The target is a MoaD/ThiS family protein from Euryarchaeota, possibly a single domain of it. Its sequence is MLSQFFHLSEEDKIKIKVKLSAYYREIVGKKELNMELKEKITVNELMKMLVAEYPKLSEFTDYTMILLNHVYSDGTELIEDGDEIALFPPLDGG

The site spans a helical stretch from Glu45 to Pro55, the strand residues Met35 and Leu37, and a loop from Lys38 to Ile41. The binder is a nanobody, numbered sequentially along its chain, and starts as EVQLVESGGGLVQAGGSLRLSCVASGITLSDDVLAWYRQPPGNERDWVATILRSITYIADSVKGRFTVSRDNAKNTLYLQMNSLEPEDTATYYCWDVNYKIWGQGTLVTVSS

Predicted structure:
Amino acid sequence: MLSQFFHLSEEDKIKIKVKLSAYYREIVGKKELNMELKEKITVNELMKMLVAEYPKLSEFTDYTMILLNHVYSDGTELIEDGDEIALFPPLDGG
Amino acid sequence: EVQLVESGGGLVQAGGSLRLSCVASGITLSDDVLAWYRQPPGNERDWVATILRSITYIADSVKGRFTVSRDNAKNTLYLQMNSLEPEDTATYYCWDVNYKIWGQGTLVTVSS
């Protein structure tokens, strides 16, 4: 049935939560952000979008530990609707 | 050498429109996260818009009036500003997040 192949998504927005601790919270001014993404992006792309809105974060991005749904992220994962991303500073440099 | 150069600013009456350009040299913008900022006289730089590929985000204060776009063939970022208000008076900067570089800025003055 051809109509099934022309289905247009009515809602492409992806809703995520970004949890901010320590220095990230101070820069952004919030403990968490509820963000709407218009399409899937990688964790690395999300980090760059945050820096685009909060340039002071650029000093810390190379040192940021990132959890995607409580699992360490290397930045390459695609973010899905409902995902939780947590940003942590390097706690001991260790 | 990597460089961003804004242009298209000037004096415009309230309600008018301007289109700003940010031309990059030394890099290709196609996959970079790019943003527009503005600095009103005597104030800090404020975020205006972000673009990643074709995905755009616009600050609430200008949503519905400003749009951001990119022409990869011309290596250029654009900001279309409509229904300008005196409060939009500022120096407008482009920001390449991937390379961590700012342009020099272009002044927009909106008169009543």

All structures and binding outcomes here come from computation, and none is measured. At the start, the binder's CDR2 lies against the target's loop, Glu45 and Met49. CDR1 and CDR3 meet the target's helix around Lys48, while framework residues Tyr37, Trp47 and Trp102 cover its far end. Each round is compared with the baseline, the best design so far.

Round 1. Following p.Ala35Phe, predicted binding is greatly reduced. The binder's Ala35, in CDR1, only grazes the target's Ala52, and the variant cannot be placed with confidence. The space beside the helix may be too shallow for a phenyl ring.

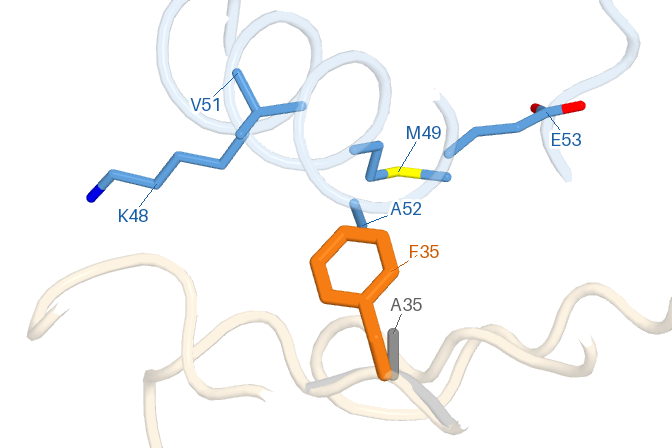
The p.Ala35Phe variant overlaid on the earlier pose near target Lys48 and Ala52, with the old side chain gray, the new one orange and target residues blue. Each close-up shows one of several predicted models, with close polar atoms joined by dashes; the text follows the consensus of the predictions, so the two can differ.

Round 2. Carrying p.Ala35Ser/p.Thr50Lys/p.Thr56Ser/p.Tyr57Phe, the binder is predicted to be severely impaired. In the baseline's CDR2, Thr50 rests on target Ala52, the Thr56 backbone hydrogen-bonds to target Lys38, and Tyr57 touches target Met49. No reliable pose emerges. A long, charged lysine may fit poorly against alanine, but no mutation is isolated.

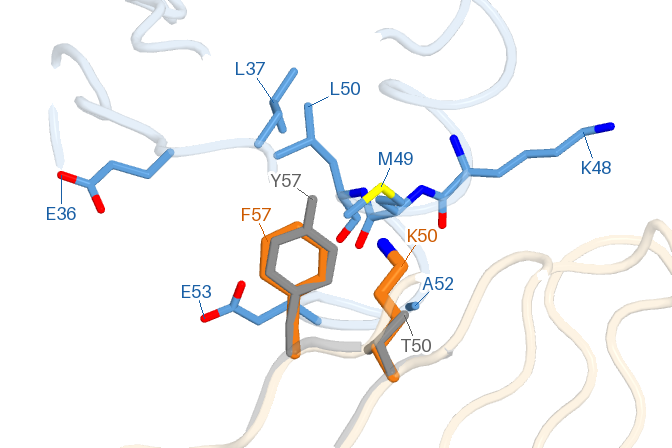
Overlay of p.Tyr57Phe and p.Thr50Lys on the earlier pose, near target Met49, Ala52 and Glu53.

Round 3. By the model's reckoning, the p.Val33Leu variant is a much weaker binder than the baseline. Val33 in CDR1 leans on the target's Lys48, and with leucine the pose becomes uncertain. Both are hydrophobic, so the problem is probably leucine's longer reach or different branching.

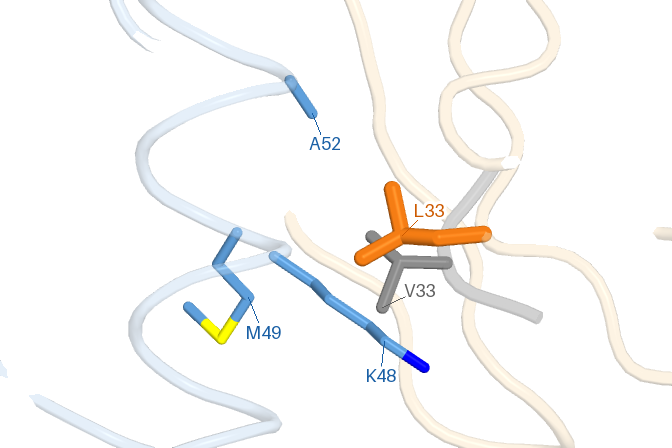
Close-up of p.Val33Leu with target Lys48, Met49 and Ala52.

Round 4. The p.Asn98Tyr mutation may, as modelled, render the binder far less potent. Asn98 in CDR3 also lies against the target's Lys48. The tyrosine variant has no dependable placement, perhaps because a ring crowds a spot that accommodates a small amide.

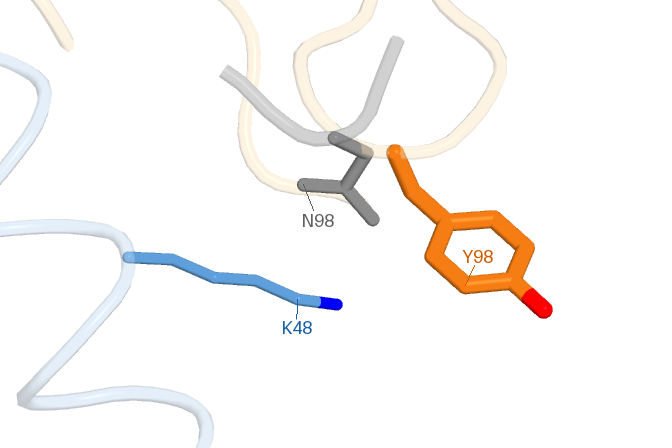
Close-up of p.Asn98Tyr with target Lys48.

Round 5. Following p.Ile55Pro, computed binding is reduced. The binder's Ile55 sits in CDR2 against target Lys38 and Glu39, and the variant's pose is unresolved. Proline offers less hydrophobic reach and constrains the backbone, either of which could disturb the meeting of the two loops.

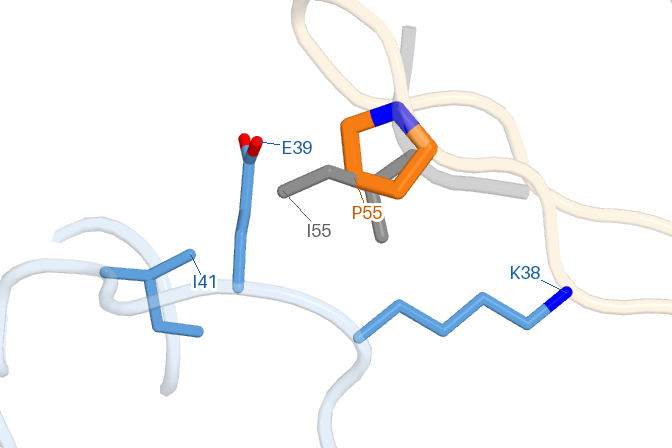
Close-up of p.Ile55Pro with target Lys38, Glu39 and Ile41.

Round 6. Carrying p.Leu52Ile/p.Tyr57Pro/p.Asn98Val/p.Lys100Gln, the binder is expected to bind far more weakly. The baseline's Leu52 and Tyr57 share the target's Met49, Asn98 meets target Lys48, and Lys100 hydrogen-bonds to the backbone of target Ser58. The variant gives no trustworthy complex. Proline could distort the strand following the CDR2 turn, though any of the mutations may contribute.

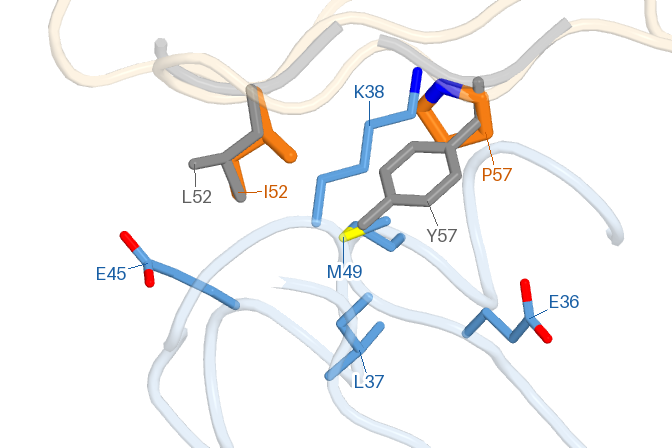
Overlay of p.Leu52Ile and p.Tyr57Pro on the earlier pose, near target Leu37, Glu45 and Met49.

Round 7. The model rates p.Leu52Val/p.Arg53Tyr/p.Ile55Leu/p.Asn98Lys far below the baseline in binding. The binder's Arg53 forms salt bridges with target Glu39 and Glu45 and a hydrogen bond to the target's Lys40 backbone. Tyrosine cannot supply that charge, and the new Lys98 would face the target's like-charged Lys48. With the pose uncertain and the mutations combined, both explanations are tentative.

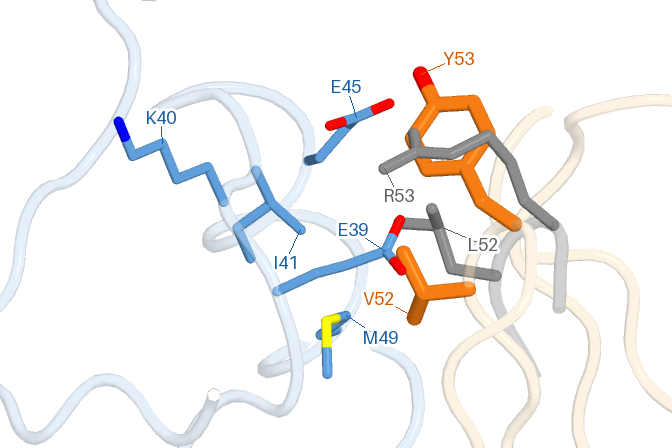
Overlay of p.Arg53Tyr and p.Leu52Val on the earlier pose, near target Glu39, Glu45 and Met49.

Round 8. The p.Trp95Ile mutation may leave the binder far less potent, according to the prediction. Trp95 in CDR3 only brushes target Val51 and Ala52, yet the variant cannot be confidently positioned. Such light contact does not explain the loss, and the ring may instead support neighbouring binder residues.

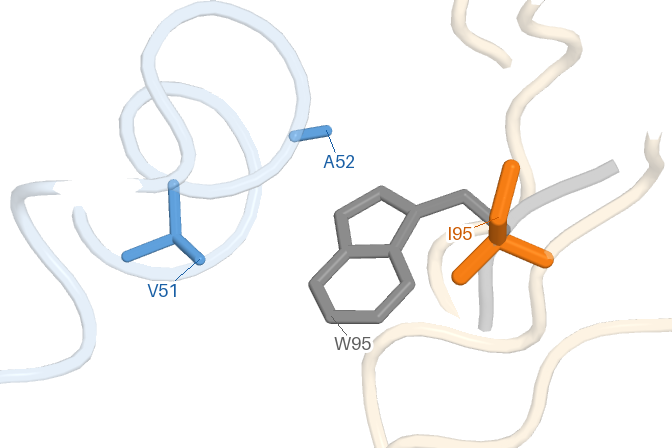
Close-up of p.Trp95Ile with target Val51 and Ala52.

Round 9. Following p.Ile55Trp, predicted binding falls. The binder's isoleucine contacts with target Lys38 and Glu39 give way to an uncertain pose. Since proline also scores below it, this position seems to depend on isoleucine's shape as well as its hydrophobicity.

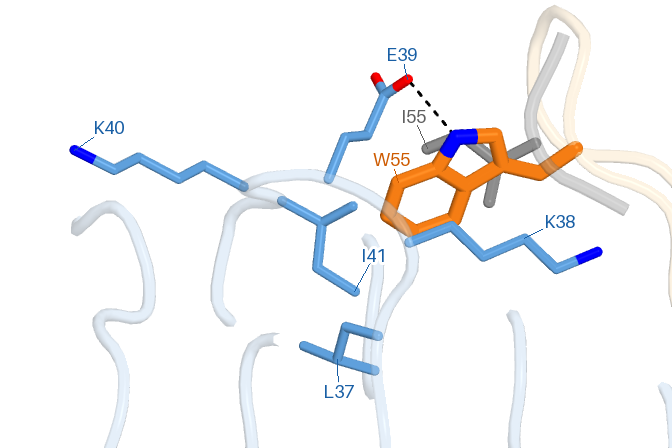
Close-up of p.Ile55Trp with target Leu37 through Ile41.

Round 10. Carrying p.Arg53Lys, the binder is improved in modelled binding. Lysine keeps the salt bridge to target Glu45 and rests against target Glu39, giving up the bridge to Glu39 and the bond to the Lys40 backbone. Nearby, binder Leu52 gains target Ile41, binder Ile55 gains target Leu37, and the binder's Ser54 backbone hydrogen-bonds to Glu39. Framework Tyr37 loses its packing against target Ala52. The benefit plausibly comes from CDR2 settling closer while keeping its charge. This variant becomes the baseline.

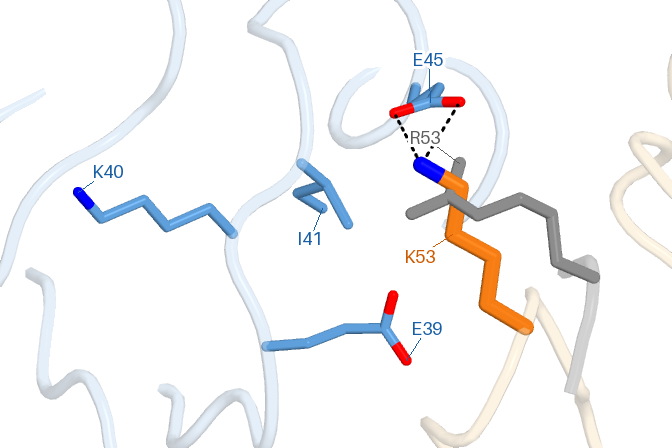
Close-up of p.Arg53Lys with target Glu39, Lys40, Ile41 and Glu45.

Round 11. By the model's reckoning, the p.Lys53Tyr variant is a much weaker binder. The charge that pairs with target Glu45 is gone, and no credible pose remains. This single mutation suggests that the acidic patch of Glu39 and Glu45 needs a positive partner.

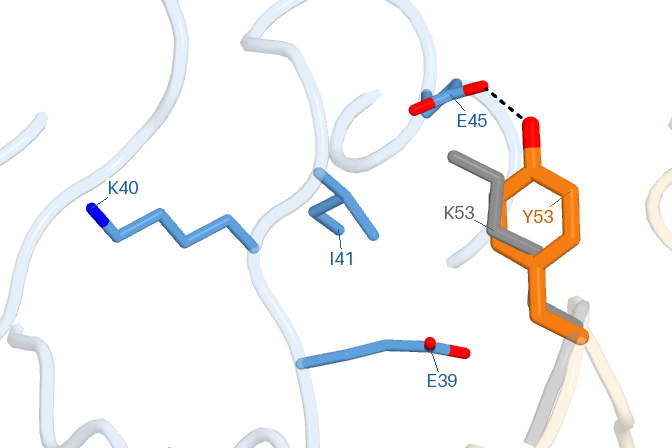
Close-up of p.Lys53Tyr with target Glu39 and Glu45.

Round 12. The combination p.Val33Thr/p.Lys53Ser/p.Tyr57His/p.Val97Ile may sharply lower predicted potency. In this baseline, Tyr57 covers target Met35 and Met49 and hydrogen-bonds to the target's Glu36 backbone, while Val97 in CDR3 meets target Lys48, Val51 and Ala52. The variant's placement is unreliable. Losing the binder's charge at 53 could suffice, so little is learned about the other positions.

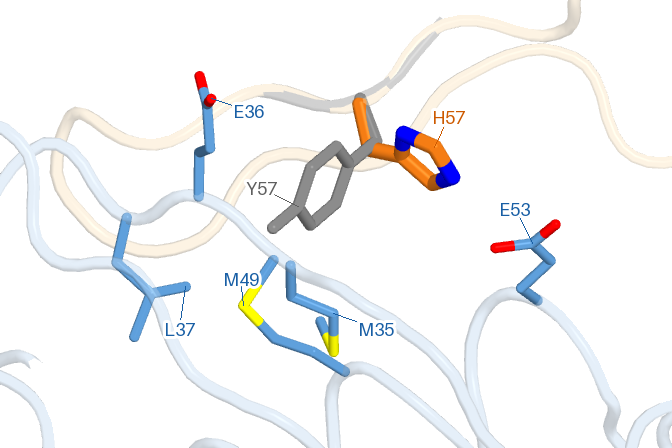
Overlay of p.Tyr57His on the earlier pose, near target Met35, Glu36 and Met49.

Round 13. Following p.Leu52Tyr/p.Lys53Arg/p.Ser54His/p.Ile55Leu, computed binding drops steeply. The binder's Leu52 and Ile55 share target Ile41 and Met49, and its Ser54 hydrogen-bonds to target Glu39. The model cannot settle on a complex. The charge at 53 is retained, so crowding of this compact turn by new rings is a plausible but unisolated cause.

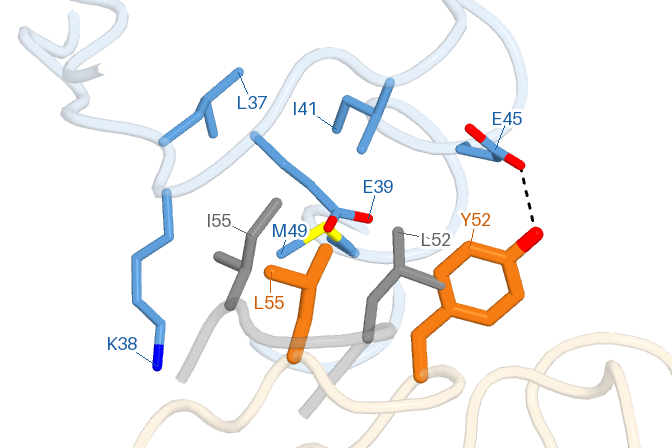
Close-up of p.Ile55Leu and p.Leu52Tyr with target Leu37, Ile41, Glu45 and Met49.

Round 14. Carrying p.Val33Glu/p.Ala35Gln/p.Lys53Arg/p.Tyr57Leu, the binder is heavily impaired in predicted binding. Its Val33 and Ala35, which face target Lys48, Met49 and Ala52, become longer and polar, and leucine cannot make Tyr57's hydrogen bond. No convincing pose results. Crowding against the helix would fit the earlier rounds, although the effects cannot be separated.

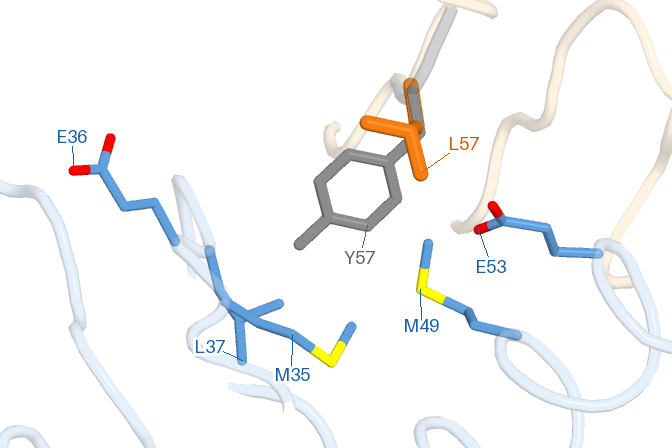
Overlay of p.Tyr57Leu on the earlier pose, near target Met35, Glu36 and Met49.

Round 15. The model rates the p.Tyr57Arg variant a much stronger binder than the baseline. Arginine keeps tyrosine's contacts with target Met35 and Met49, and trades the hydrogen bond to the target's Glu36 backbone for a salt bridge with target Glu53. Its long aliphatic stem probably suits the methionines while its charged tip reaches the acid. This variant is the new baseline.

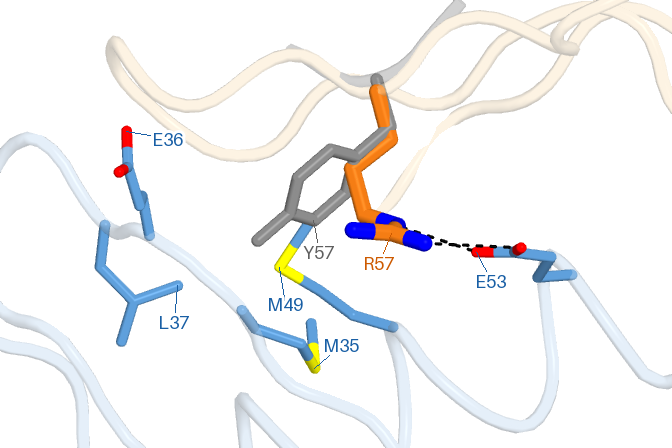
Close-up of p.Tyr57Arg with target Met35, Glu36, Met49 and Glu53.

Round 16. The combination p.Lys53Arg/p.Ile55Val/p.Arg57Tyr/p.Asn98Asp may render the binder far less potent in the model. Binder Arg53 bridges target Glu39 and Glu45, and binder Asp98 adds a salt bridge to target Lys48. However, Tyr57 forfeits the bridge to target Glu53, and Val55 keeps only target Glu39, losing Leu37, Ile41 and Met49. These losses appear to outweigh the new ion pairs, consistent with round 15's preference for Arg57.

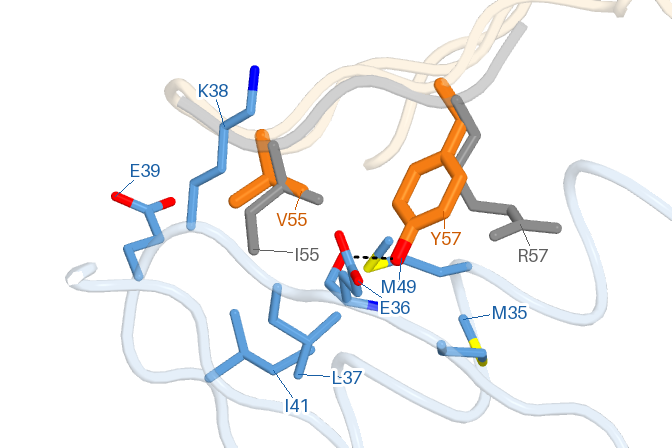
Close-up of p.Ile55Val and p.Arg57Tyr with target Met35, Leu37, Ile41 and Met49.

Round 17. Following p.Ser30Lys/p.Lys53Arg/p.Thr56Glu/p.Lys100Asn, predicted binding is enhanced. Binder Arg53 keeps the salt bridge to target Glu45 and adds one to target Glu39, while binder Ile55 loses target Ile41. Binder positions 30, 56 and 100 make no lasting target contact in either the baseline or the variant. The extra bridge may help, but lysine wins the isolated comparison in round 10, so arginine cannot take the credit alone. All these mutations are carried forward.

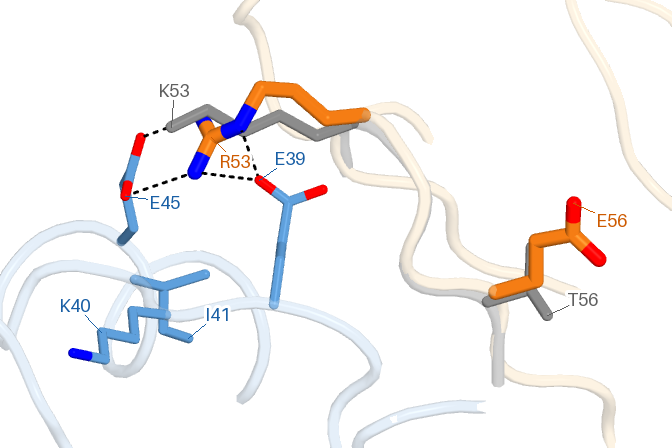
Close-up of p.Lys53Arg and p.Thr56Glu with target Glu39, Lys40, Ile41 and Glu45.

The round 17 design is the best overall, with a confidently modelled interface and far better predicted binding than the start. Position 53 has returned to arginine, so the net change is p.Ser30Lys/p.Thr56Glu/p.Tyr57Arg/p.Lys100Asn. Its sequence is EVQLVESGGGLVQAGGSLRLSCVASGITLKDDVLAWYRQPPGNERDWVATILRSIERIADSVKGRFTVSRDNAKNTLYLQMNSLEPEDTATYYCWDVNYNIWGQGTLVTVSS

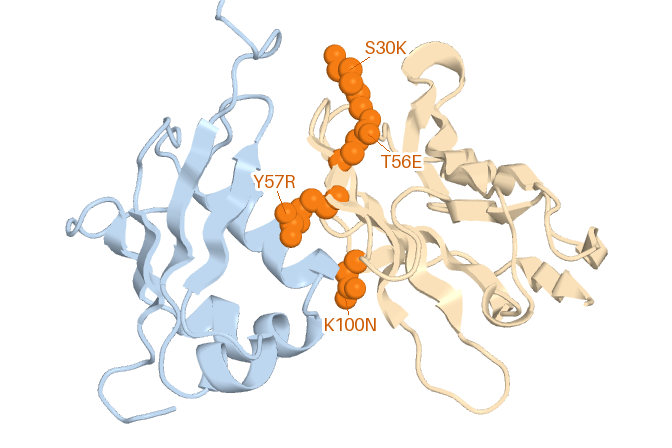
The final complex, with the target pale blue, the binder pale orange and side chains that differ from the start as orange spheres.

For this target, the predictions favor a CDR2 with positive charges flanking a hydrophobic centre. Binder position 53 takes lysine or arginine, facing target Glu39 and Glu45. Position 57 does best with arginine, which spans target Met35 and Met49 and pairs with Glu53. Between them, binder Leu52 and Ile55 cover the target's Leu37, Ile41 and Met49, and binder Ser54 hydrogen-bonds to target Glu39.

Along the target's helix, the predictions favor keeping the binder's compact Val33, Ala35, Thr50, Val97 and Asn98, together with Trp95 and the framework aromatics Tyr37 and Trp47, though several of these are never varied alone or at all. They argue against larger side chains at binder positions 33, 35 and 98, proline or tryptophan at 55, isoleucine at 95, and above all a neutral residue at 53.